A binder for this Nudix hydrolase domain-containing protein faces a chemically mixed site, built from loops, strands and a little helix. Acidic and basic side chains lie among aromatic and aliphatic ones, so the binder has to cover nonpolar surface while giving the nearby charges suitable partners. Every structure and binding effect described here, however believable, is computed rather than measured.

Target sequence: MAAPNGSRCFTWNSPGHISPMTVRPVVKRTARAVLLDGDDLILIKRTKPGVDPYWVTPGGGVEPEDETVVDALHREVHEELGAKIVDVVPCFVDTVEHIGEDGGATGVKVQHFFVCRLESMDIGLRHGPEIEEPCGEYEIVHVPFTRVGIASVHLVPLSLRHYLDGNIEGVRAMHAPDLG

Starting binder, a 75-residue helical minibinder: MEELKEMLREAFPDMTEDEIQKLANMIVYDAEKAKANKKKSKEEKFYDAFDDIKDKFDNLADKRTLAKVLSEYMQ

Modelled complex:
Amino acid sequence: MAAPNGSRCFTWNSPGHISPMTVRPVVKRTARAVLLDGDDLILIKRTKPGVDPYWVTPGGGVEPEDETVVDALHREVHEELGAKIVDVVPCFVDTVEHIGEDGGATGVKVQHFFVCRLESMDIGLRHGPEIEEPCGEYEIVHVPFTRVGIASVHLVPLSLRHYLDGNIEGVRAMHAPDLG
Amino acid sequence: MEELKEMLREAFPDMTEDEIQKLANMIVYDAEKAKANKKKSKEEKFYDAFDDIKDKFDNLADKRTLAKVLSEYMQ
């Protein structure tokens, strides 16, 4: 019983139709290391059967037990590399859509990137989900921290690749002693 | 595999067969690895696979399309 003539279908000027300024909720955070070892950037090379290799920064999702994003960074770097890091400085924040299973966007994911320096690394201390499976799907690699070095690998995400290509000098300057 | 590739051909009609095969390989690998983790919820398994794959795409529309295909595949 659709009653088109008897229904008040809609009004373009509904009372109270003023959309509030909405800052969409942050539903996930990640912490990732632009990890420097001298003149090299440390990356993780991912290899899967029948897929071209790609490279990612050490890091991962912030978990409920983490007290801060930086705590998550230290935990993730230790899990994935068995590494300790120093001189942690925020350098890049990438806010992306958090896309649901139905393809709809329900909020944002904030990707926190920190430039930092390697203090020590002991691959025997690695642990966590990436280590527990016997697949050998990743390899720790050193790439020259230059535009040419970064361009030589398929670094993901694309936003980070673009940031580093434009900002190598600025990222190095974050550890320059003349500011302190 | 062939069912997944058919889904991908329909979802991404401009991809070459080689691109479809590579994407299918990645989906199978990430989805099966995620499914093996009995300690995670269905939603957590989806995002474990999706977050790894989505960075291969440059635009939001393709990422949304990927999410739908991946979700259907993982059911």
């Amino acid at each position: 019983m659709a009653a088109p003539n008897g229904s008040r279908c809609f009004t373009w000027n509904s009372p109270g139709h003023i959309s509030p300024m909405t800052v969409r909720p942050v539903v996930k955070r990640t912490a990732r290391a632009v990890l420097l070892d001298g003149d090299d950037l440390i990356l993780i090379k991912r290899t899967k059967p029948g897929v071209d290799p790609y490279w990612v920064t050490p890091g991962g999702g912030v978990e409920p037990e983490d007290e801060t994003v930086v705590d998550a960074l230290h935990r993730e770097v230790h899990e994935e590399l068995g590494a300790k890091i120093v001189d942690v400085v925020p350098c890049f924040v990438d806010t992306v859509e958090h896309i649901g299973e139905d393809g709809g966007a329900t909020g944002v994911k904030v990707q926190h990137f920190f430039v930092c320096r390697l203090e020590s690394m002991d691959i025997g201390l690695r642990h966590g989900p990436e280590i527990e499976e016997p697949c050998g799907e990743y390899e720790i690699v050193h790439v020259p921290f230059t535009r040419v070095g970064i361009a030589s690998v398929h670094l993901v995400p694309l936003s980070l690749r673009h940031y580093l290509d434009g900002n190598i000098e600025g990222v190095r300057a974050m550890h320059a002693p003349d500011l302190g | 595999m062939e069912e997944l590739k058919e889904m991908l051909r329909e979802a991404f009609p401009d991809m070459t067969e080689d691109e479809i095969q590579k994407l299918a390989n990645m989906i199978v690998y990430d989805a099966e690895k995620a499914k093996a983790n009995k300690k995670k919820s269905k939603e957590e398994k989806f995002y474990d696979a999706f977050d790894d794959i989505k960075d291969k795409f440059d635009n939001l529309a393709d990422k949304r399309t990927l999410a739908k295909v991946l979700s259907e595949y993982m059911q």

In the starting model, binder helix 2 lies along target residues K48 to Y54 and reaches E137. Helices 3 and 4 meet the target stretch from H98 to G103, and helix 3 also offers acids to several target bases. Each trial edits the best design so far, called the parent sequence, and is compared with it.

## Trial 1: K56Y

K56Y, in binder helix 3, leaves predicted binding essentially unchanged. The lysine only grazes target D52, Y54 and H154. The tyrosine rests against target V51 and Y54 and hydrogen-bonds to the backbone of target D52, but binder M26 loses its contact with Y54. The new contacts bring no net gain, and the edit is dropped.

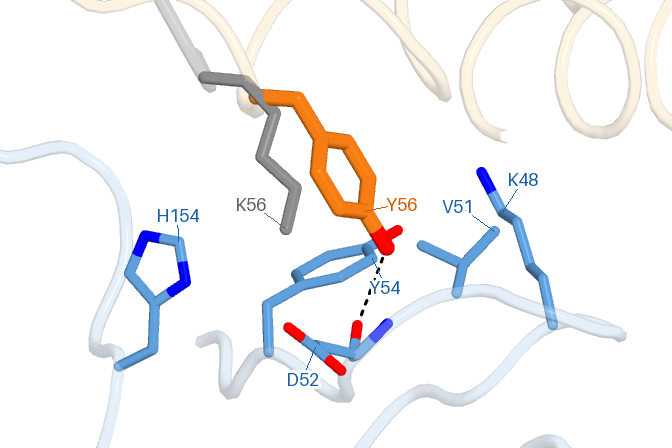
K56Y near target V51, D52, Y54 and H154, with the old side chain gray, the new one orange and target residues blue. These views use one predicted model apiece and draw its polar contacts as dashes; the text follows the consensus of the predictions, so the two can differ.

## Trial 2: D55A

With D55A, also in helix 3, predicted affinity is lower. The aspartate makes only marginal contact with target V156 and P157, yet the alanine variant yields no reliable pose. The contacts do not explain the loss, and D55 stays.

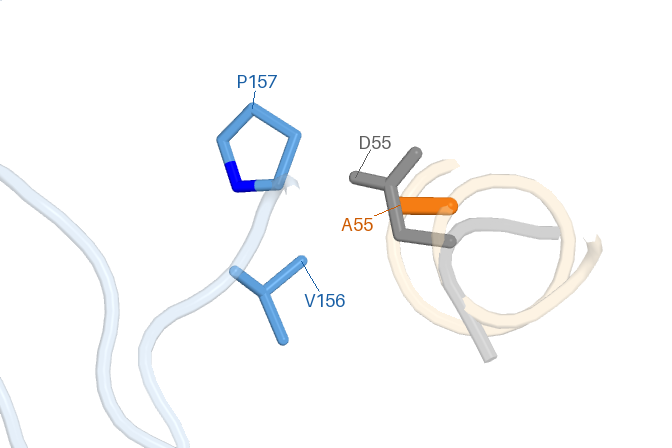
D55A beside target V156 and P157.

## Trial 3: K56H

K56H is far superior by the score. The loosely engaged lysine gives way to a compact ring that lies against target Y54, while binder M26 again loses that contact. A ring plausibly suits this aromatic neighbor, but tyrosine also reaches Y54 in trial 1 without benefit, so the contacts leave the size of the gain unexplained. This variant becomes the parent sequence.

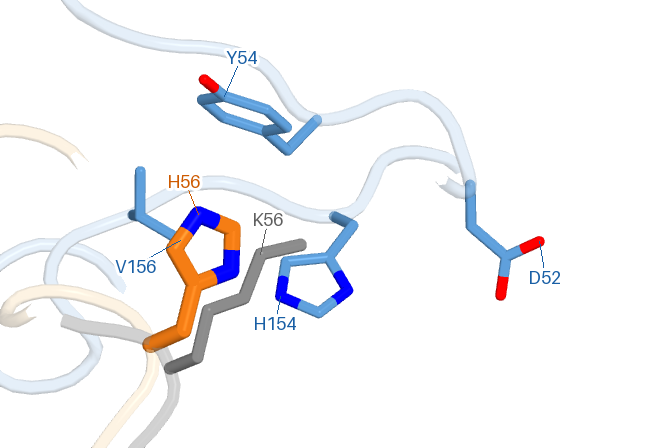
K56H among target D52, Y54, H154 and V156.

## Trial 4: Y47N

Y47N, in helix 3, is expected to hurt binding. The tyrosine covers target H98 and I99 and hydrogen-bonds to H98 and the I99 backbone, whereas the shorter asparagine only brushes H98. Binder K54 is no longer close to the like charge of target K109, but in this background that relief apparently does not repay the lost contacts. The parent sequence keeps Y47.

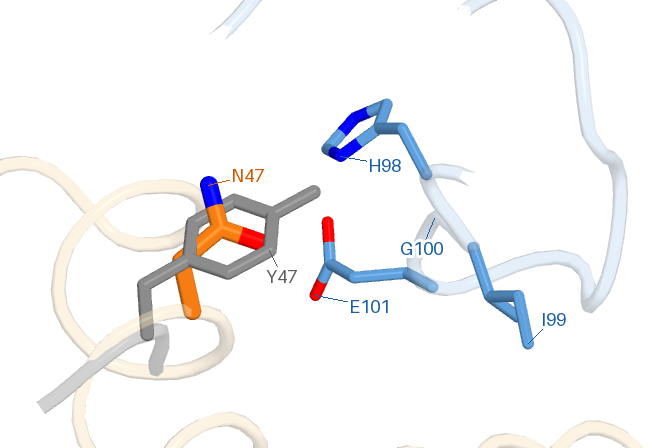
Y47N beside target H98, I99, G100 and E101.

## Trial 5: D58W

Predicted binding is improved by D58W, in the binder loop after helix 3. The aspartate hardly reaches target L158, while the tryptophan lies against H154, L158 and R161. A broad indole can cover both a leucine and the flat faces of histidine and arginine, which probably accounts for the gain.

Binder M26 and D52 also gain contact with target Y54, and binder H56 with target V51. Binder D55 lets go of target P157, and binder L60 of target E97 and I99. W58 joins H56 in the parent sequence.

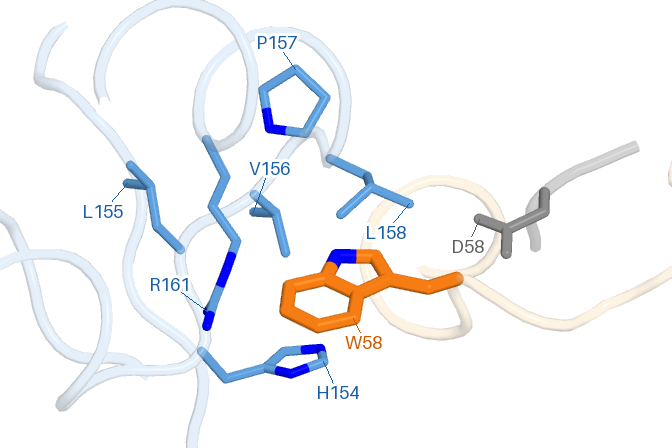
D58W near target H154, L158 and R161, with the old binder laid onto the new pose.

## Trial 6: K22H

K22H, in helix 2, makes predicted affinity far lower. The lysine forms a salt bridge with target D52. Histidine touches target V51 and hydrogen-bonds to the D52 backbone instead, but it is shorter and mostly neutral, so the lost charge pair is the likely cost. Binder H56 also loses its hold on target V51 and a backbone hydrogen bond to H154. K22 is retained.

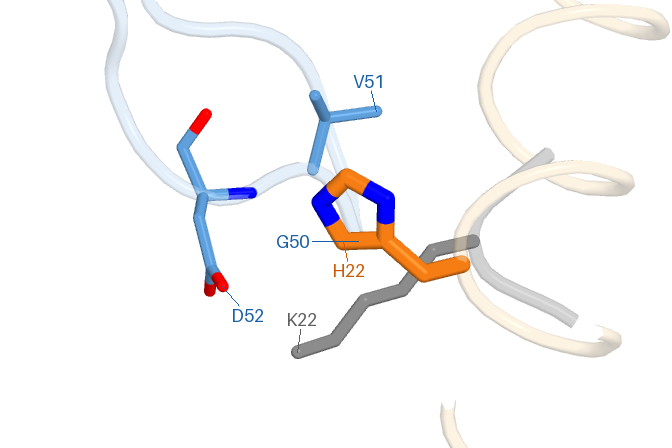
K22H beside target G50, V51 and D52.

## Trial 7: D52F

Predicted binding is greatly reduced by D52F in binder helix 3. This aspartate pairs with target K48, and both touches and hydrogen-bonds to target Y54. Phenylalanine can supply neither polar interaction and settles against target R46 and C135, while binder H56 loses its hydrogen bonding to target H154. This basic patch seems to need an acid more than nonpolar bulk, and the edit is rejected.

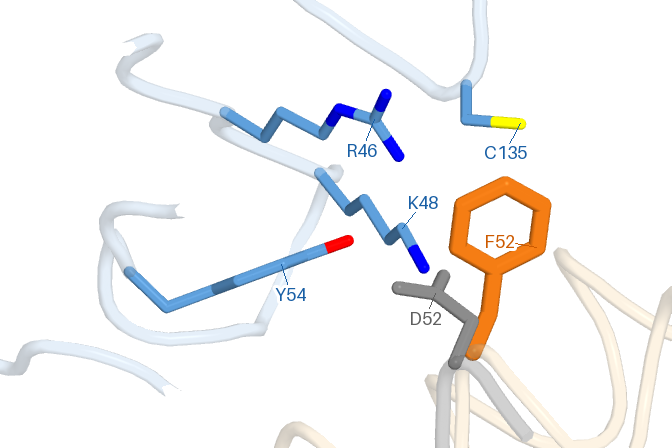
D52F among target R46, K48, Y54 and C135.

## Trial 8: W58M

The loop edit W58M is far inferior by the score. Of the tryptophan's partners, target H154, L158 and R161, methionine keeps only L158. The contacts with target Y54 and V51 that arrived with W58 also disappear. Hydrophobicity alone appears insufficient, as a thin, flexible chain cannot span the same surface. W58 remains.

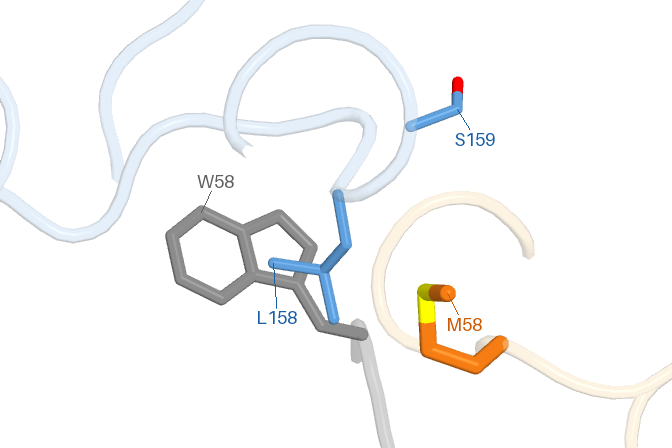
W58M near target L158 and S159, with the old binder laid onto the new pose.

## Trial 9: Y47N/H56Y

With the helix 3 pair Y47N/H56Y, predicted affinity is higher. N47 gives up the tyrosine's hydrogen bonds and only skims target H98 and I99. Y56 keeps the histidine's contacts with target V51 and Y54, its hydrogen bond to the target D52 backbone and its backbone hydrogen bond to H154, but trades a further hydrogen bond to H154 for packing against it. Binder F46 gains target G100, while binder D51 loses its salt bridge with target K28.

Neither edit can take the credit alone. Y47N was unfavorable earlier and Y56 was no better than lysine, both before W58 was present, so their effects seem to depend on the surrounding sequence. Both enter the parent sequence.

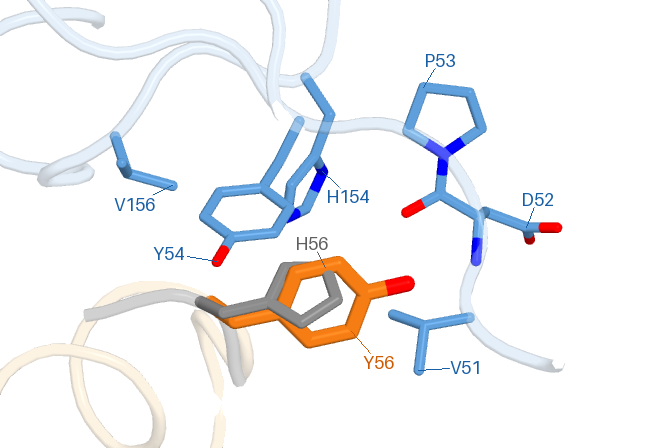
H56Y among target V51, D52, Y54 and H154.

## Trial 10: S71G

S71G, in helix 4, has no appreciable effect on predicted binding. Serine rests against target E101, which glycine scarcely reaches. That small contact appears dispensable, but the edit offers no advantage and is not kept.

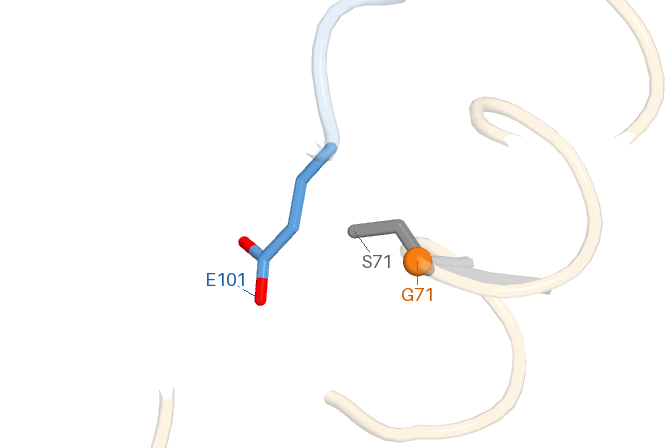
S71G beside target E101.

## Trial 11: D51Q/K68H

Together, D51Q in helix 3 and K68H in helix 4 are expected to hurt binding. Neutral Q51 loses the salt bridge with target K109 and only grazes V96, E97 and K109. H68 has no lasting contact, where lysine lay along target D102 and G103. Binder R64 and S71 also release target G103 and E101. Either the lost charge pair or the loosened helix 4 could be responsible, and neither edit is adopted.

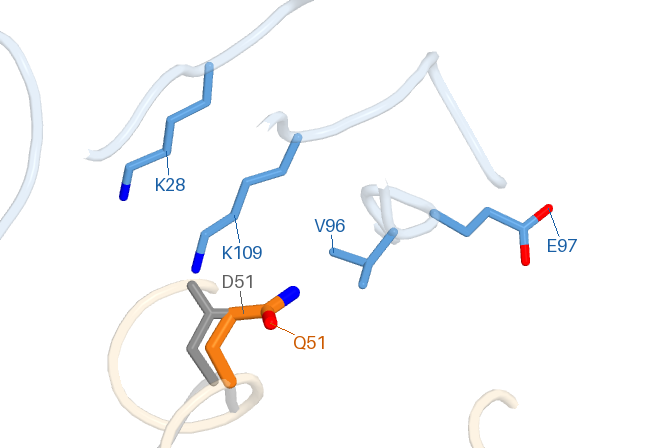
D51Q near target K28, V96, E97 and K109.

## Trial 12: W58D

Restoring the loop's original aspartate with W58D sharply reduces predicted binding. The tryptophan covers target H154, L158 and R161 and hydrogen-bonds to the L155 backbone, while the aspartate holds no consistent contact. Binder D52 also loses its salt bridge with target K48, and binder M26 its contact with Y54. W58 appears to steady the wider interface, and it stays.

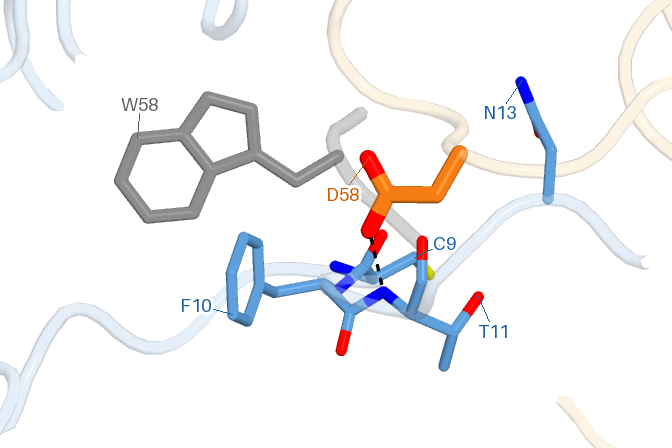
W58D near target C9, F10, T11 and N13, with the old binder laid onto the new pose.

## Trial 13: Q75S

Q75S, at the binder's C-terminus, is about level with the parent sequence by the score. Neither side chain engages the target, which fits the neutral result. Q75 is left in place.

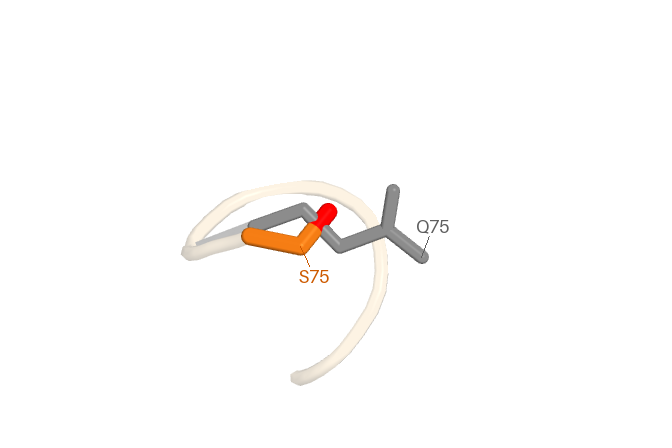
Q75S, with no target residue close enough to draw.

## Trial 14: E3K

Predicted affinity hardly moves with E3K in helix 1. Neither residue makes a stable target contact, so the reversed charge presumably has no partner to affect. The edit is not carried forward.

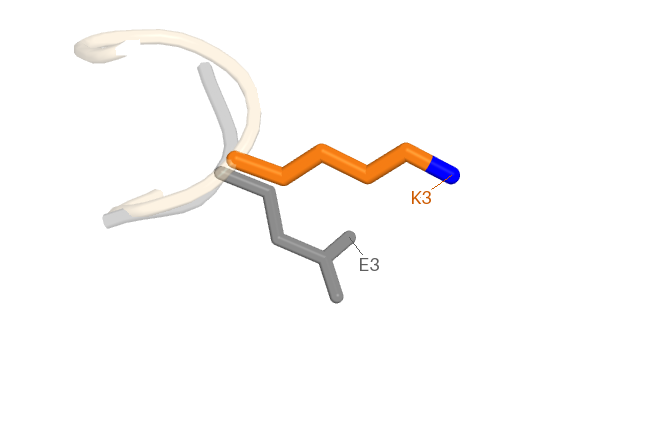
E3K, with no target residue in drawing range.

## Trial 15: E32A

E32A, in helix 2, leaves predicted binding about the same. Both residues stay clear of the target. Binder Y29 gains a hydrogen bond to the backbone of target G136 without evident benefit, and E32 is retained.

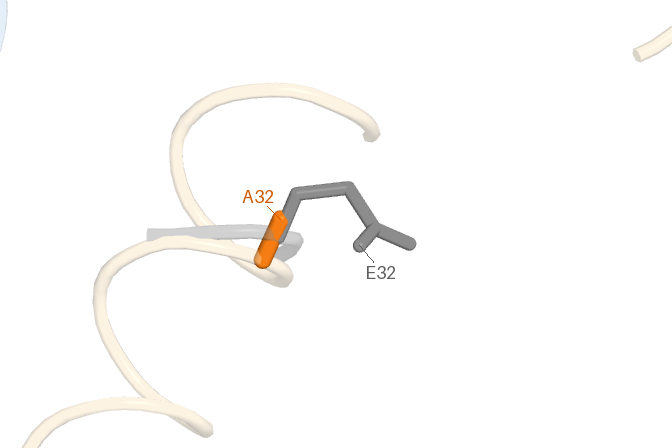
E32A, with no target residue near enough to show.

## Trial 16: K22N

For K22N, in helix 2, predicted affinity is much lower. Asparagine exchanges the salt bridge with target D52 for a hydrogen bond to its backbone, and binder W58 loses its bond to the target L155 backbone. Histidine made the same exchange with a similar outcome, which strengthens the inference that this position needs a positive charge. The lysine stays.

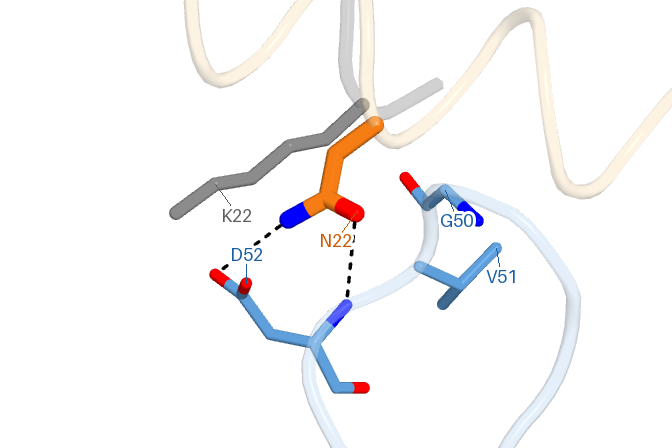
K22N beside target G50, V51 and D52.

## Trial 17: K63I

K63I, in helix 4, is inferior by the score. Isoleucine sits against target I99, which the lysine only brushes. Binder N47 also gains a hydrogen bond to target H98, and binder D51 regains target K28. These contacts do not explain the decline, though losing a positive charge near an acidic loop might contribute. The edit is discarded.

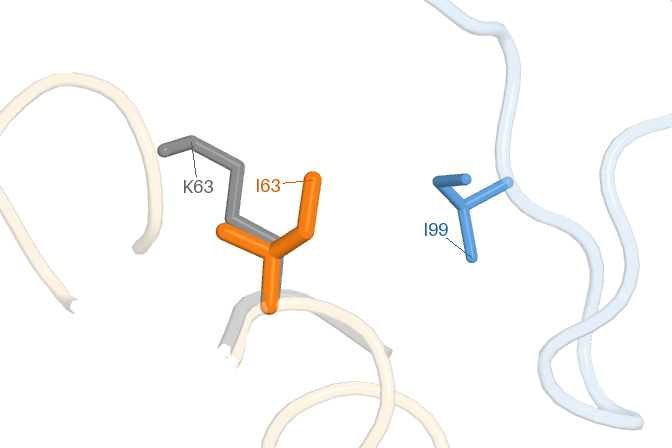
K63I beside target I99.

## Trial 18: K42A

With K42A, in helix 3, predicted binding is effectively unchanged. The lysine's faint contact with target E101 disappears and seems to matter little. The parent sequence stands.

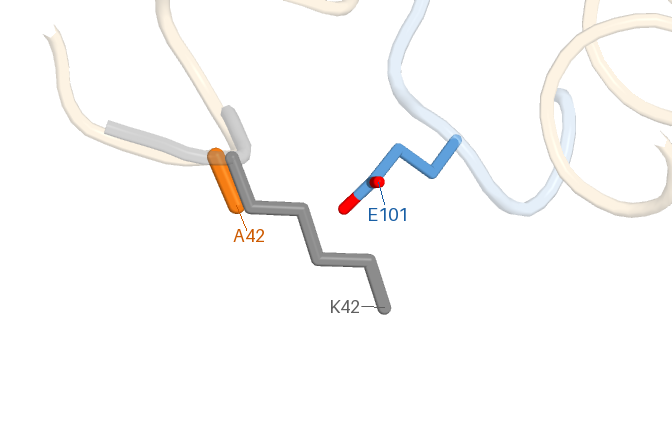
K42A near target E101.

## What the predictions favor

The best design overall comes from trial 9 and carries Y47N/K56Y/D58W relative to the start. Its predicted binding is greatly improved, and its interface is modelled with confidence.

Final binder: MEELKEMLREAFPDMTEDEIQKLANMIVYDAEKAKANKKKSKEEKFNDAFDDIKDYFWNLADKRTLAKVLSEYMQ

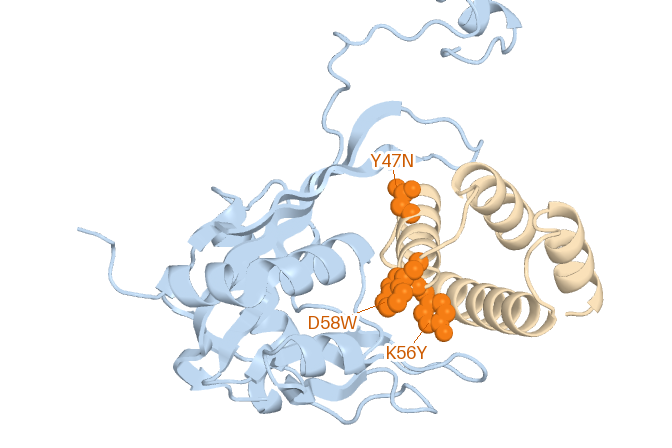
The final complex, with the target pale blue, the binder pale orange and the side chains that differ from the start as orange spheres.

The predictions favor a broad aromatic side chain at binder position 58, covering target H154, L158 and R161. Tryptophan is clearly preferred to methionine or aspartate. They also favor a ring at position 56 against target Y54, with the choice between histidine and tyrosine depending on context. Asparagine at 47 is supported only alongside Y56 and W58.

Charge pairs frame these rings. The best supported are binder K22 with target D52, and binder D52 with target K48. Binder D51 pairs with target K109, though it is tested only in a double edit. Binder D30, K33 and R64 pair with target K48, E137 and E97 respectively, and binder M26, Y29, F46 and F50 supply packing, but none of these is tested.

Single edits at binder positions 3, 32, 42, 71 and 75 make little predicted difference. The changes to avoid are trading the charges at binder positions 22 and 52 for neutral side chains, shrinking W58, and introducing D55A or K63I, both of which lower predicted affinity even though the original residues seem only lightly engaged.